Designing a minibinder against a bacterial outer membrane barrel

The target is an outer membrane beta-barrel protein from Alphaproteobacteria, possibly one domain of a longer chain.

Target sequence: MFSALLLALPATPVLAGEATGGPRAELRGGVAWSEDHTDPVAGVAAGYDFDLGDHTFLGAEISGEKILAEDTFVELALTARLGTAVSKKGSVFANGGYTFTHHGDGPHVGLGYEHHLGHGGTYISAEYRHVFVDHHETNAITIGIGTFF

The binder has 66 residues and two main helices.

Starting design: GLLEEELRFAEAALAAAERVEAYLDRMPDDDPFPYERDIAQRFVRVAKPVLRELIEALREEIRRRQ

Structure prediction before any mutation:
């Protein structure tokens, strides 16, 4: 599935020839919850955004998050994100990928917003993410601060 | 150009993933962080083929342009 979709994307966005998008790093924090528990969560992410033109982007991201509670372990994730500008400084995005946890692995989906702060590539973000790991499904809302460089 | 820079980043990421995988695979049986090792191994083993697909797509696009 993902291979066919990615291969179908036109090369035109990368032909725009600017350093738009590119590598980014982000710190994020917020709350994560399951059926019975709500706990703080913190994490870091690194990624690369490909400019698709028409104010759209496709990104790849790796992340590590830890629910800040007893007897939890780091969770690692691979994520693709697809987004579009909705204002001069703001973009919305949807994402999906795969999360690796102590309890097993499973797909995740999410939605978010990214707001650029001036001219230096720094941004803030907000994201909702749902992780589908059998018997251990989690939701998270996080706020992030990051930068493109 | 931009495509070549994107390809260099992807190739570096794959090389790093390969080094991380090798490190994790060599850790001794009495490793103090067995759960973290297992999580990271599963992650890297999926990340590598994804990176290879990305690298192929970038190489094909560079070839198509010239």
């Amino acid at each position: 599935m993902f291979s066919a979709l990615l291969l179908a994307l036109p090369a035109t966005p990368v032909l725009a020839g600017e350093a738009t998008g590119g590598p980014r790093a982000e710190l994020r924090g917020g709350v994560a919850w399951s059926e019975d528990h709500t706990d703080p969560v913190a994490g870091v992410a690194a990624g690369y955004d490909f400019d698709l033109g028409d104010h759209t982007f496709l990104g790849a991201e790796i992340s590590g998050e830890k629910i800040l509670a007893e007897d939890t372990f780091v969770e690692l994730a691979l994520t693709a994100r697809l987004g579009t500008a909705v204002s001069k400084k703001g973009s919305v995005f949807a994402n999906g990928g795969y999360t690796f946890t102590h309890h097993g692995d499973g797909p995740h989906v999410g939605l978010g917003y990214e707001h650029h702060l001036g001219h230096g590539g720094t941004y803030i973000s907000a994201e909702y993410r749902h992780v589908f790991v059998d018997h251990h499904e989690t939701n998270a809302i996080t706020i992030g601060i990051g930068t493109f460089f | 150009g931009l495509l070549e820079e994107e390809l260099r980043f992807a190739e570096a990421a794959l090389a790093a993933a390969e080094r991380v995988e090798a490190y994790l695979d060599r850790m001794p049986d009495d490793d103090p962080f067995p759960y973290e090792r297992d999580i990271a191994q599963r992650f890297v083993r999926v990340a590598k083929p994804v990176l290879r697909e990305l690298i192929e797509a970038l190489r094909e696009e560079i070839r198509r342009r010239q």

The site is largely hydrophobic. The target's strands supply Pro23, Tyr48 and Phe50, along with Ile62, Leu76, Ala77, Leu78, Tyr98, Phe100, Thr101 and the acidic Asp105. Its loops add Phe73, Val74 and His102, and a helical stretch adds Phe2. Every structure and outcome here comes from computation, and no affinity has been measured. Each variant is built from the best design so far and compared with it, and replacements are always in the binder.

Valine in place of Phe9, in the first helix, is predicted to destabilize the complex. The phenylalanine rests against the target's Pro23 and Tyr48, while valine keeps no lasting contact, probably because it lacks the ring's reach and broad face. The starting design stays.

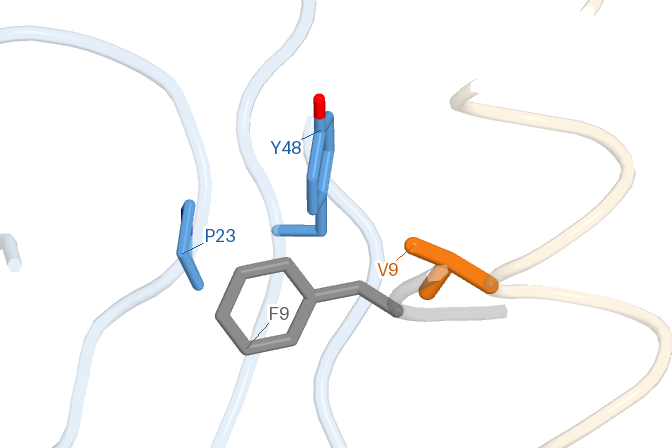
Valine in place of Phe9 near the target's Pro23 and Tyr48, with the old side chain gray, the new one orange and target residues blue. Dashes in these pictures mark polar contacts in a single prediction; the text goes by what most predictions agree on, which may be fewer bonds.

A variant with isoleucine for Glu36, lysine for Arg42 and phenylalanine for Val46 is far less likely to bind, by the model. In the starting design, Glu36 meets the target's Phe73, and Val46 meets its Leu78 and Phe100. Arg42 forms a salt bridge with the target's Asp105 and a hydrogen bond to its Thr101 backbone. The variant cannot be placed reliably, so no single replacement can be blamed.

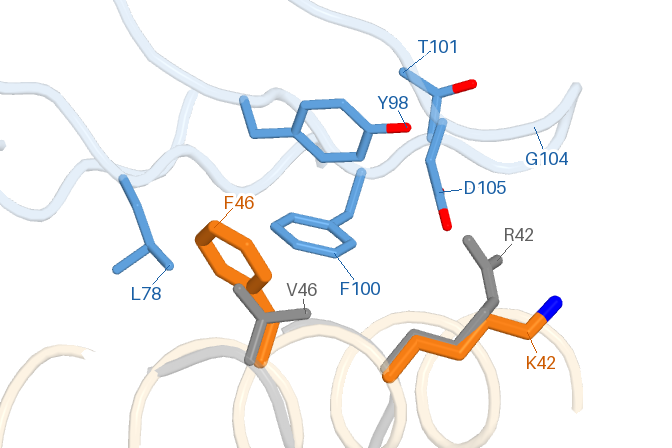
Lysine for Arg42 and phenylalanine for Val46, laid onto the earlier pose near the target's Leu78, Phe100, Thr101 and Asp105.

Pairing valine in place of Phe9 with glycine in place of Ala40 is predicted to destabilize the complex. This time the valine reaches the target's Tyr48 but still misses Pro23. Position 40 only grazes the target's Leu76 with either residue, so the lost ring may be explanation enough.

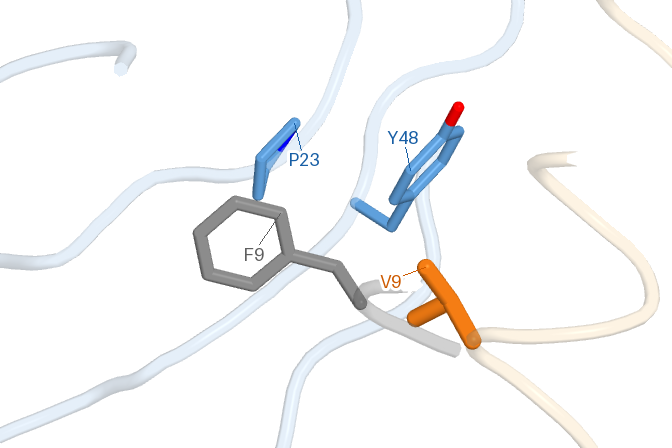
Valine in place of Phe9, with the target's Pro23 and Tyr48.

With proline for Glu6, glutamine for Tyr35 and phenylalanine for Val46, the binder is more likely to bind, by the model. Pro6 keeps the contacts with the target's Tyr48 and Phe50, which may suit a nonpolar ring better than a charge, and Gln35 stays beside its Phe73 and His102. Phe46, in the second helix, extends beyond the target's Leu78 and Phe100 to Tyr98. The binder also moves a little, and its Glu5 gains a hydrogen bond to the target's Tyr48. The credit cannot be divided, and all three replacements enter the best design so far.

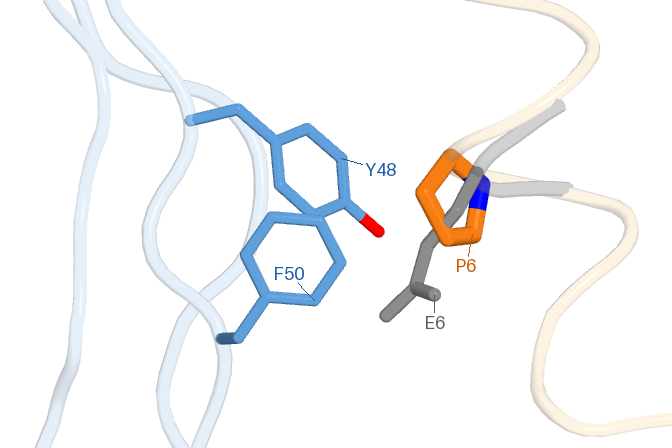
Proline in place of Glu6 by the target's Tyr48 and Phe50, with the old binder laid onto the new pose.

Asparagine for Glu5, together with methionine for both Pro6 and Phe46, is predicted to destabilize the complex severely. The model finds no convincing arrangement. The replacements disturb two regions at once, the contacts with the target's Tyr48 and Phe50 and the ring lying against its Leu78, Tyr98 and Phe100, and either could matter.

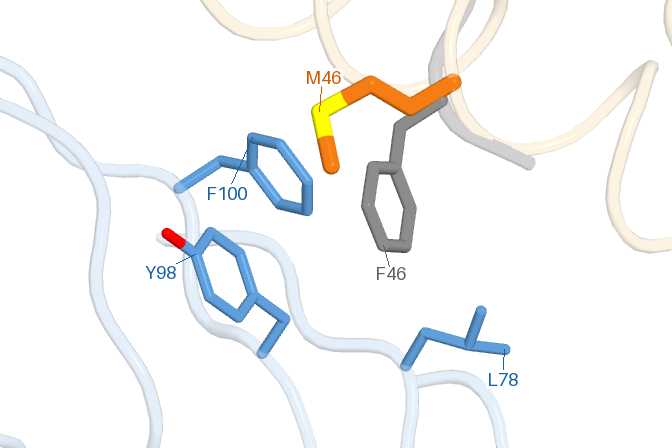
Methionine in place of Phe46, laid onto the earlier pose with the target's Leu78, Tyr98 and Phe100.

Tryptophan for Glu5, leucine for Phe43 and alanine for Phe46 make a variant less likely to bind, by the model. It docks differently. Phe43 had lain among the target's Ile62, Leu76, Ala77, Leu78 and Phe100, whereas Leu43 meets Leu111, and Ala46 has no stable partner. Trp5 touches the target's Phe50, giving up the hydrogen bond to Tyr48. Losing both phenylalanine rings plausibly leaves too little to hold the second helix on its hydrophobic patch.

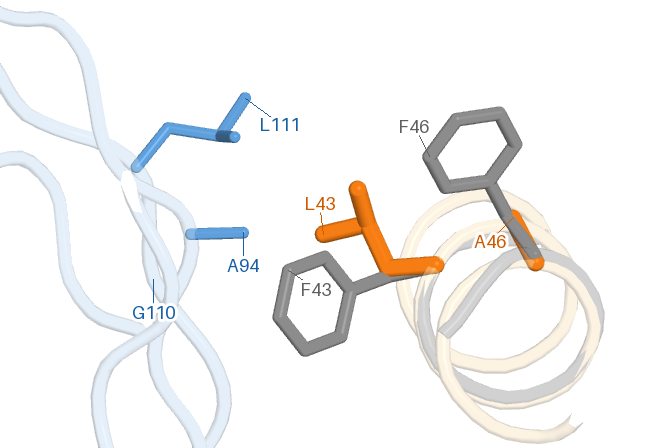
Leucine for Phe43 and alanine for Phe46 near the target's Ala94, Gly110 and Leu111, with the old binder laid onto the new pose.

Asparagine for Phe9, glutamate for Val20 and lysine for Met27 are together predicted to destabilize the complex. Asn9 leaves the target's Pro23 and Tyr48 for Pro10, and as the binder moves, Glu5 and Pro6 lose their hold on that tyrosine too. Glu20 only brushes the start of the target chain, and position 27 remains out of contact. The result fits a preference for a ring at position 9, though the other replacements may contribute.

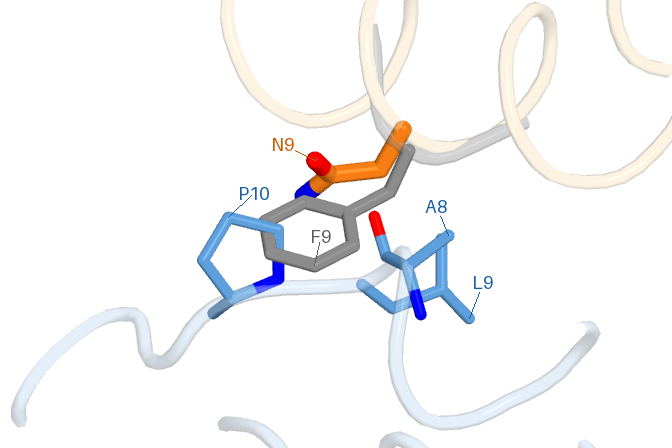
Asparagine in place of Phe9 near the target's Ala8, Leu9 and Pro10, with the old binder laid onto the new pose.

Glutamate in place of Ala16 and valine in place of Ile39 leave the binder much less likely to bind, by the model. The contacts do not explain so large a drop. The binder settles a little differently, but Val39 meets the same target residues as isoleucine, Leu76, Phe100, Thr101 and His102, and position 16 stays off the interface. Looser packing by the smaller valine is one possibility, and a new charge unsettling the binder's fold is another.

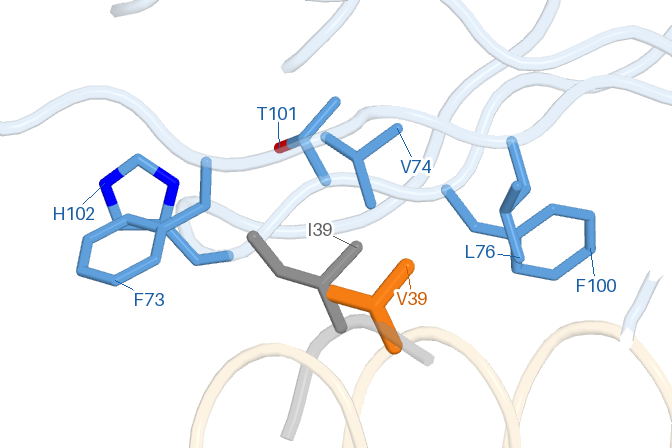
Valine in place of Ile39, with the target's Leu76, Phe100, Thr101 and His102.

Putting lysine in place of both Leu2 and Arg42 is predicted to destabilize the complex. In a slightly altered pose, Lys2 skims the target's Ala11 and Pro13. Lys42 lies against the target's Phe100 and preserves the salt bridge with Asp105, but the hydrogen bond to the Thr101 backbone disappears. Arginine's branched tip can serve two partners at once, which suggests that charge alone is insufficient here.

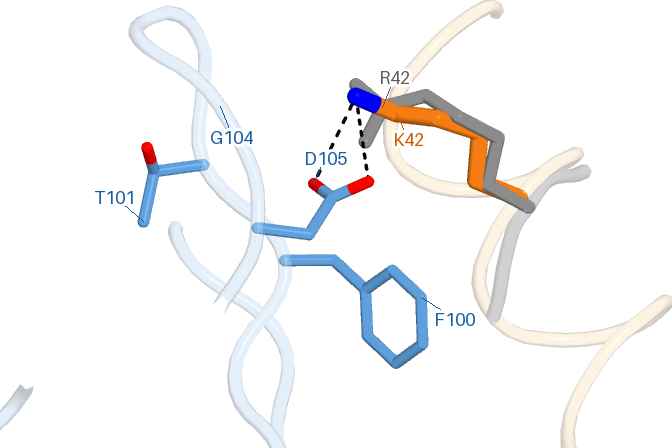
Lysine in place of Arg42, with the target's Phe100, Thr101 and Asp105.

Glycine in place of Phe46 makes the binder far less likely to bind, by the model, which can no longer position it with confidence. This lone replacement removes the ring that covers the target's Leu78, Tyr98 and Phe100. Glycine also tends to loosen helices, so the cost may reflect both lost packing and a floppier backbone.

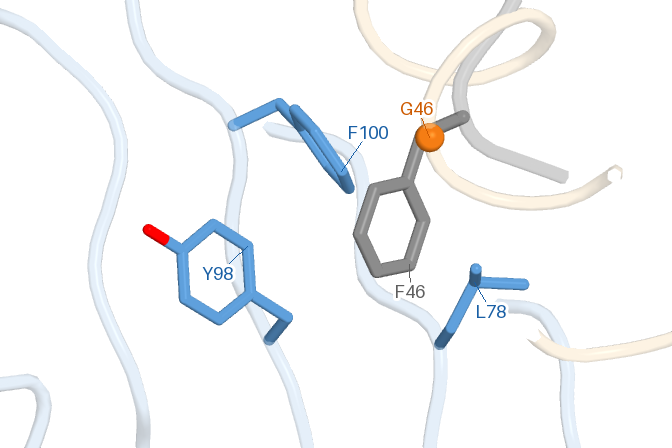
Glycine in place of Phe46, with the target's Leu78, Tyr98 and Phe100.

Serine for Leu2 with asparagine for Arg42 is predicted to destabilize the complex greatly, and no dependable docking emerges. Leu2 had no persistent target contact, so suspicion falls on position 42. Short, neutral asparagine cannot form the salt bridge with the target's Asp105 and may not reach its Thr101 backbone.

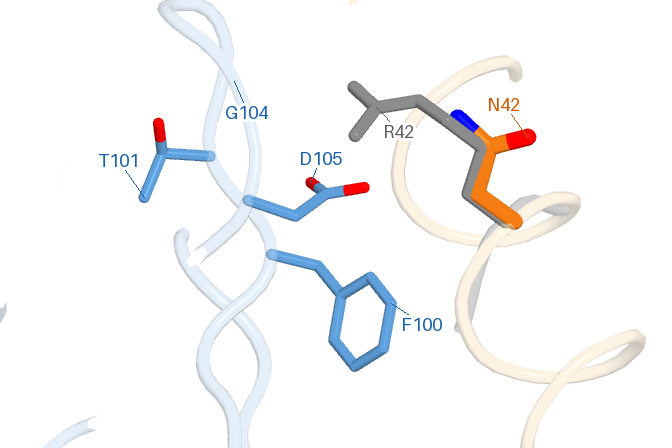
Asparagine in place of Arg42, laid onto the earlier pose with the target's Phe100, Thr101 and Asp105.

Glutamine in place of Arg19, in the first helix, is predicted to stabilize the complex. Neither residue holds a contact with the target, so although the binder adjusts its position, the contacts offer no explanation. The glutamine is carried forward.

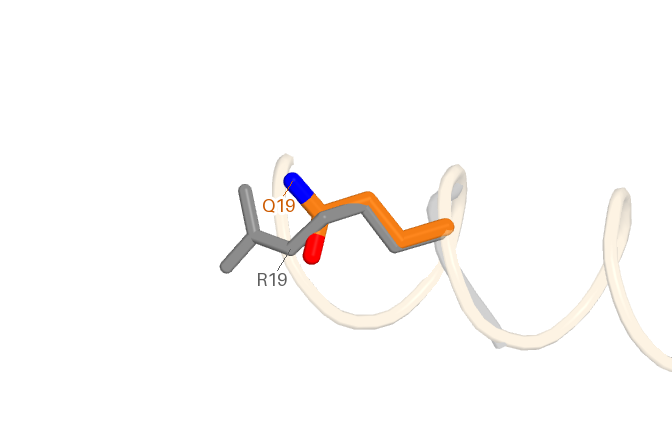
Glutamine in place of Arg19, with the old binder laid onto the new pose and no target residue close enough to draw.

Proline for Leu2 and tyrosine for Gln35 yield a variant more likely to bind, by the model. Leu2, which by now rests on the target's Pro13, gives way to a proline that makes only glancing contact. The restored Tyr35 meets the target's Phe73 and His102 as glutamine did, but without its hydrogen bond to His102. An aromatic face may suit these two rings well enough to compensate, though the proline could also be responsible. Both replacements join the best design so far.

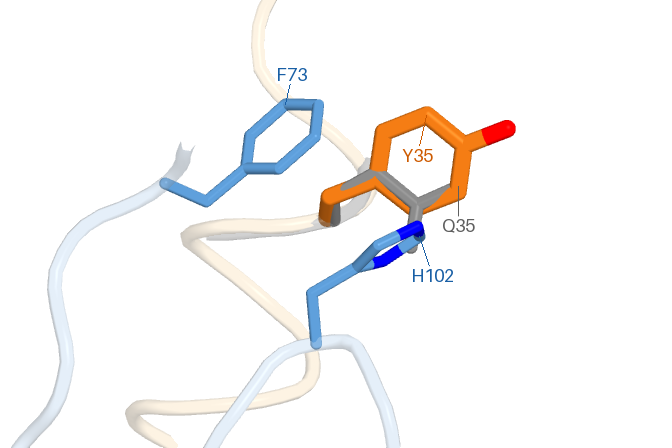
Tyrosine in place of Gln35, with the target's Phe73 and His102.

Alanine in place of Glu53 leaves the predicted stability of the complex about the same. The glutamate only brushes the target's Phe2, and losing that touch appears to cost little. Glu53 is retained.

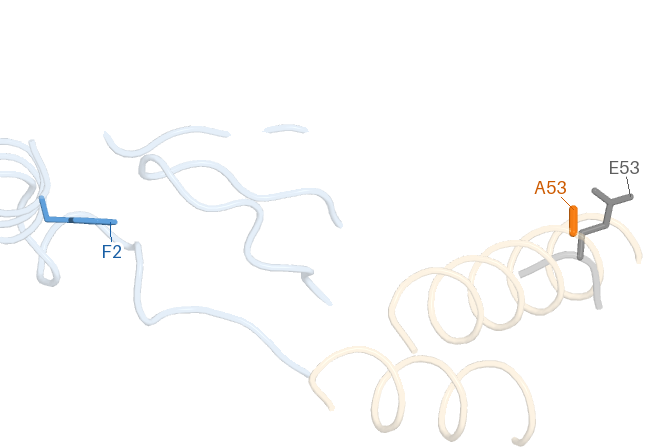
Alanine in place of Glu53, with the target's Phe2.

With serine in place of both Gly1 and Ala13, the binder is less likely to bind, by the model. Neither position engages the target before or after, but the binder's Phe9 loses contact with the target's Pro23. Serine favors helices less than alanine does, so Ser13 may disturb that ring, one turn away.

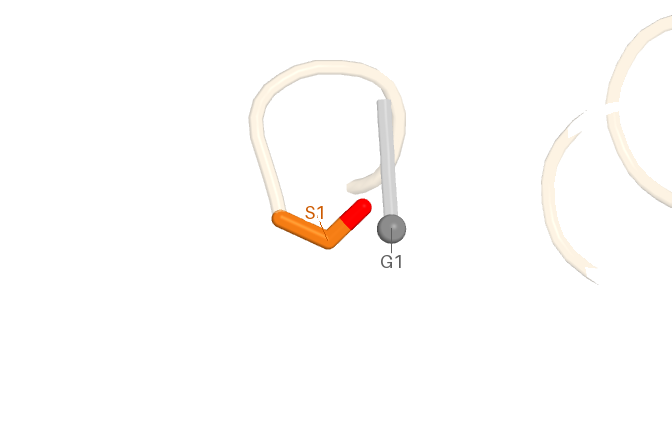
Serine in place of Gly1, with no target residue close enough to draw.

Glutamine for Glu21, glycine for Ala40 and arginine for Lys48 are predicted to destabilize the complex. The binder's positions 21 and 48 stay clear of the target, and position 40 still just grazes the target's Leu76. The contacts leave the result unexplained, although glycine could weaken the helix between the binder's Ile39 and Phe43.

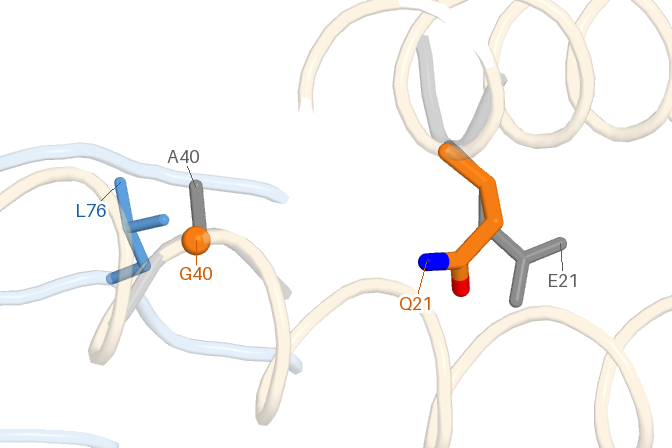
Glycine for Ala40 and glutamine for Glu21, with the target's Leu76.

Histidine in place of Glu5 and alanine in place of Glu36 give a variant far less likely to bind, by the model, with no trustworthy placement. Glu5 had leaned on the target's Tyr48 and hydrogen-bonded to it, while Glu36 only skimmed its Phe73 and Val74. That makes position 5 the likelier cause, though neither replacement is tested alone.

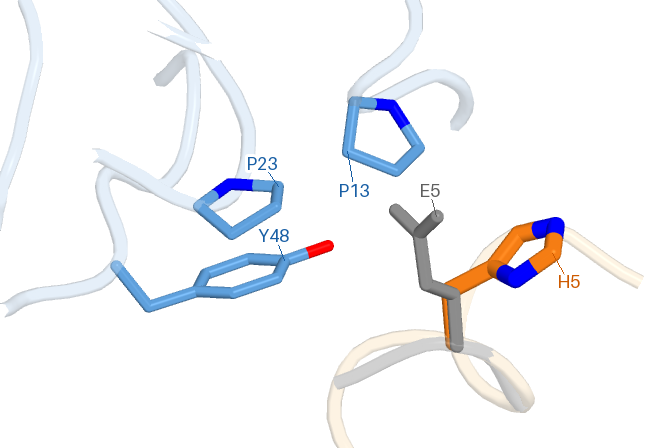
Histidine in place of Glu5, laid onto the earlier pose with the target's Pro13, Pro23 and Tyr48.

The best design overall carries proline for Leu2 and Glu6, glutamine for Arg19 and phenylalanine for Val46, with Tyr35 back as it began. By the model, it is far more likely to bind than the starting design, and its interface is predicted with confidence.

Final design: GPLEEPLRFAEAALAAAEQVEAYLDRMPDDDPFPYERDIAQRFVRFAKPVLRELIEALREEIRRRQ

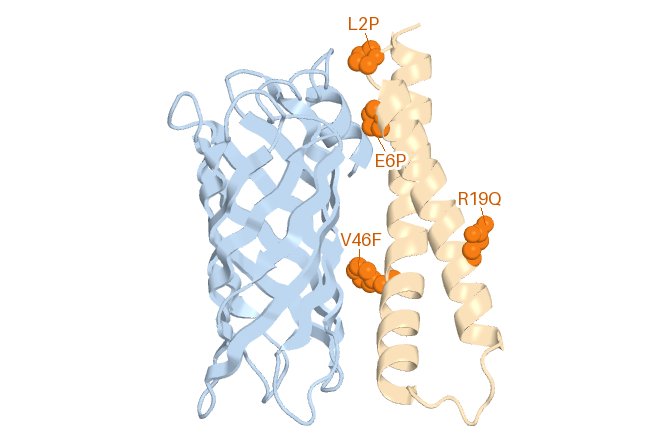
The whole final complex, with the target pale blue, the binder pale orange and side chains that differ from the start as orange spheres.

The predictions favor a binder whose second helix covers the target's hydrophobic strands around Leu76, Leu78, Tyr98 and Phe100, using isoleucine at position 39 and phenylalanines at 43 and 46. Alongside these, Tyr35 meets the target's Phe73 and His102, Val50 meets its Phe2 and Leu78, and Arg42 links its Asp105 and Thr101 backbone. In the first helix, they favor a hydrogen-bonding glutamate at 5, proline at 6 and an aromatic ring at 9, all gathered around the target's Tyr48.

They disfavor shrinking the large hydrophobic side chains, exchanging Arg42 or Glu5, and putting glycine into the second helix. The evidence is most direct for Phe9 and Phe46, each replaced on its own, while the other preferences are inferred from contacts and combined replacements.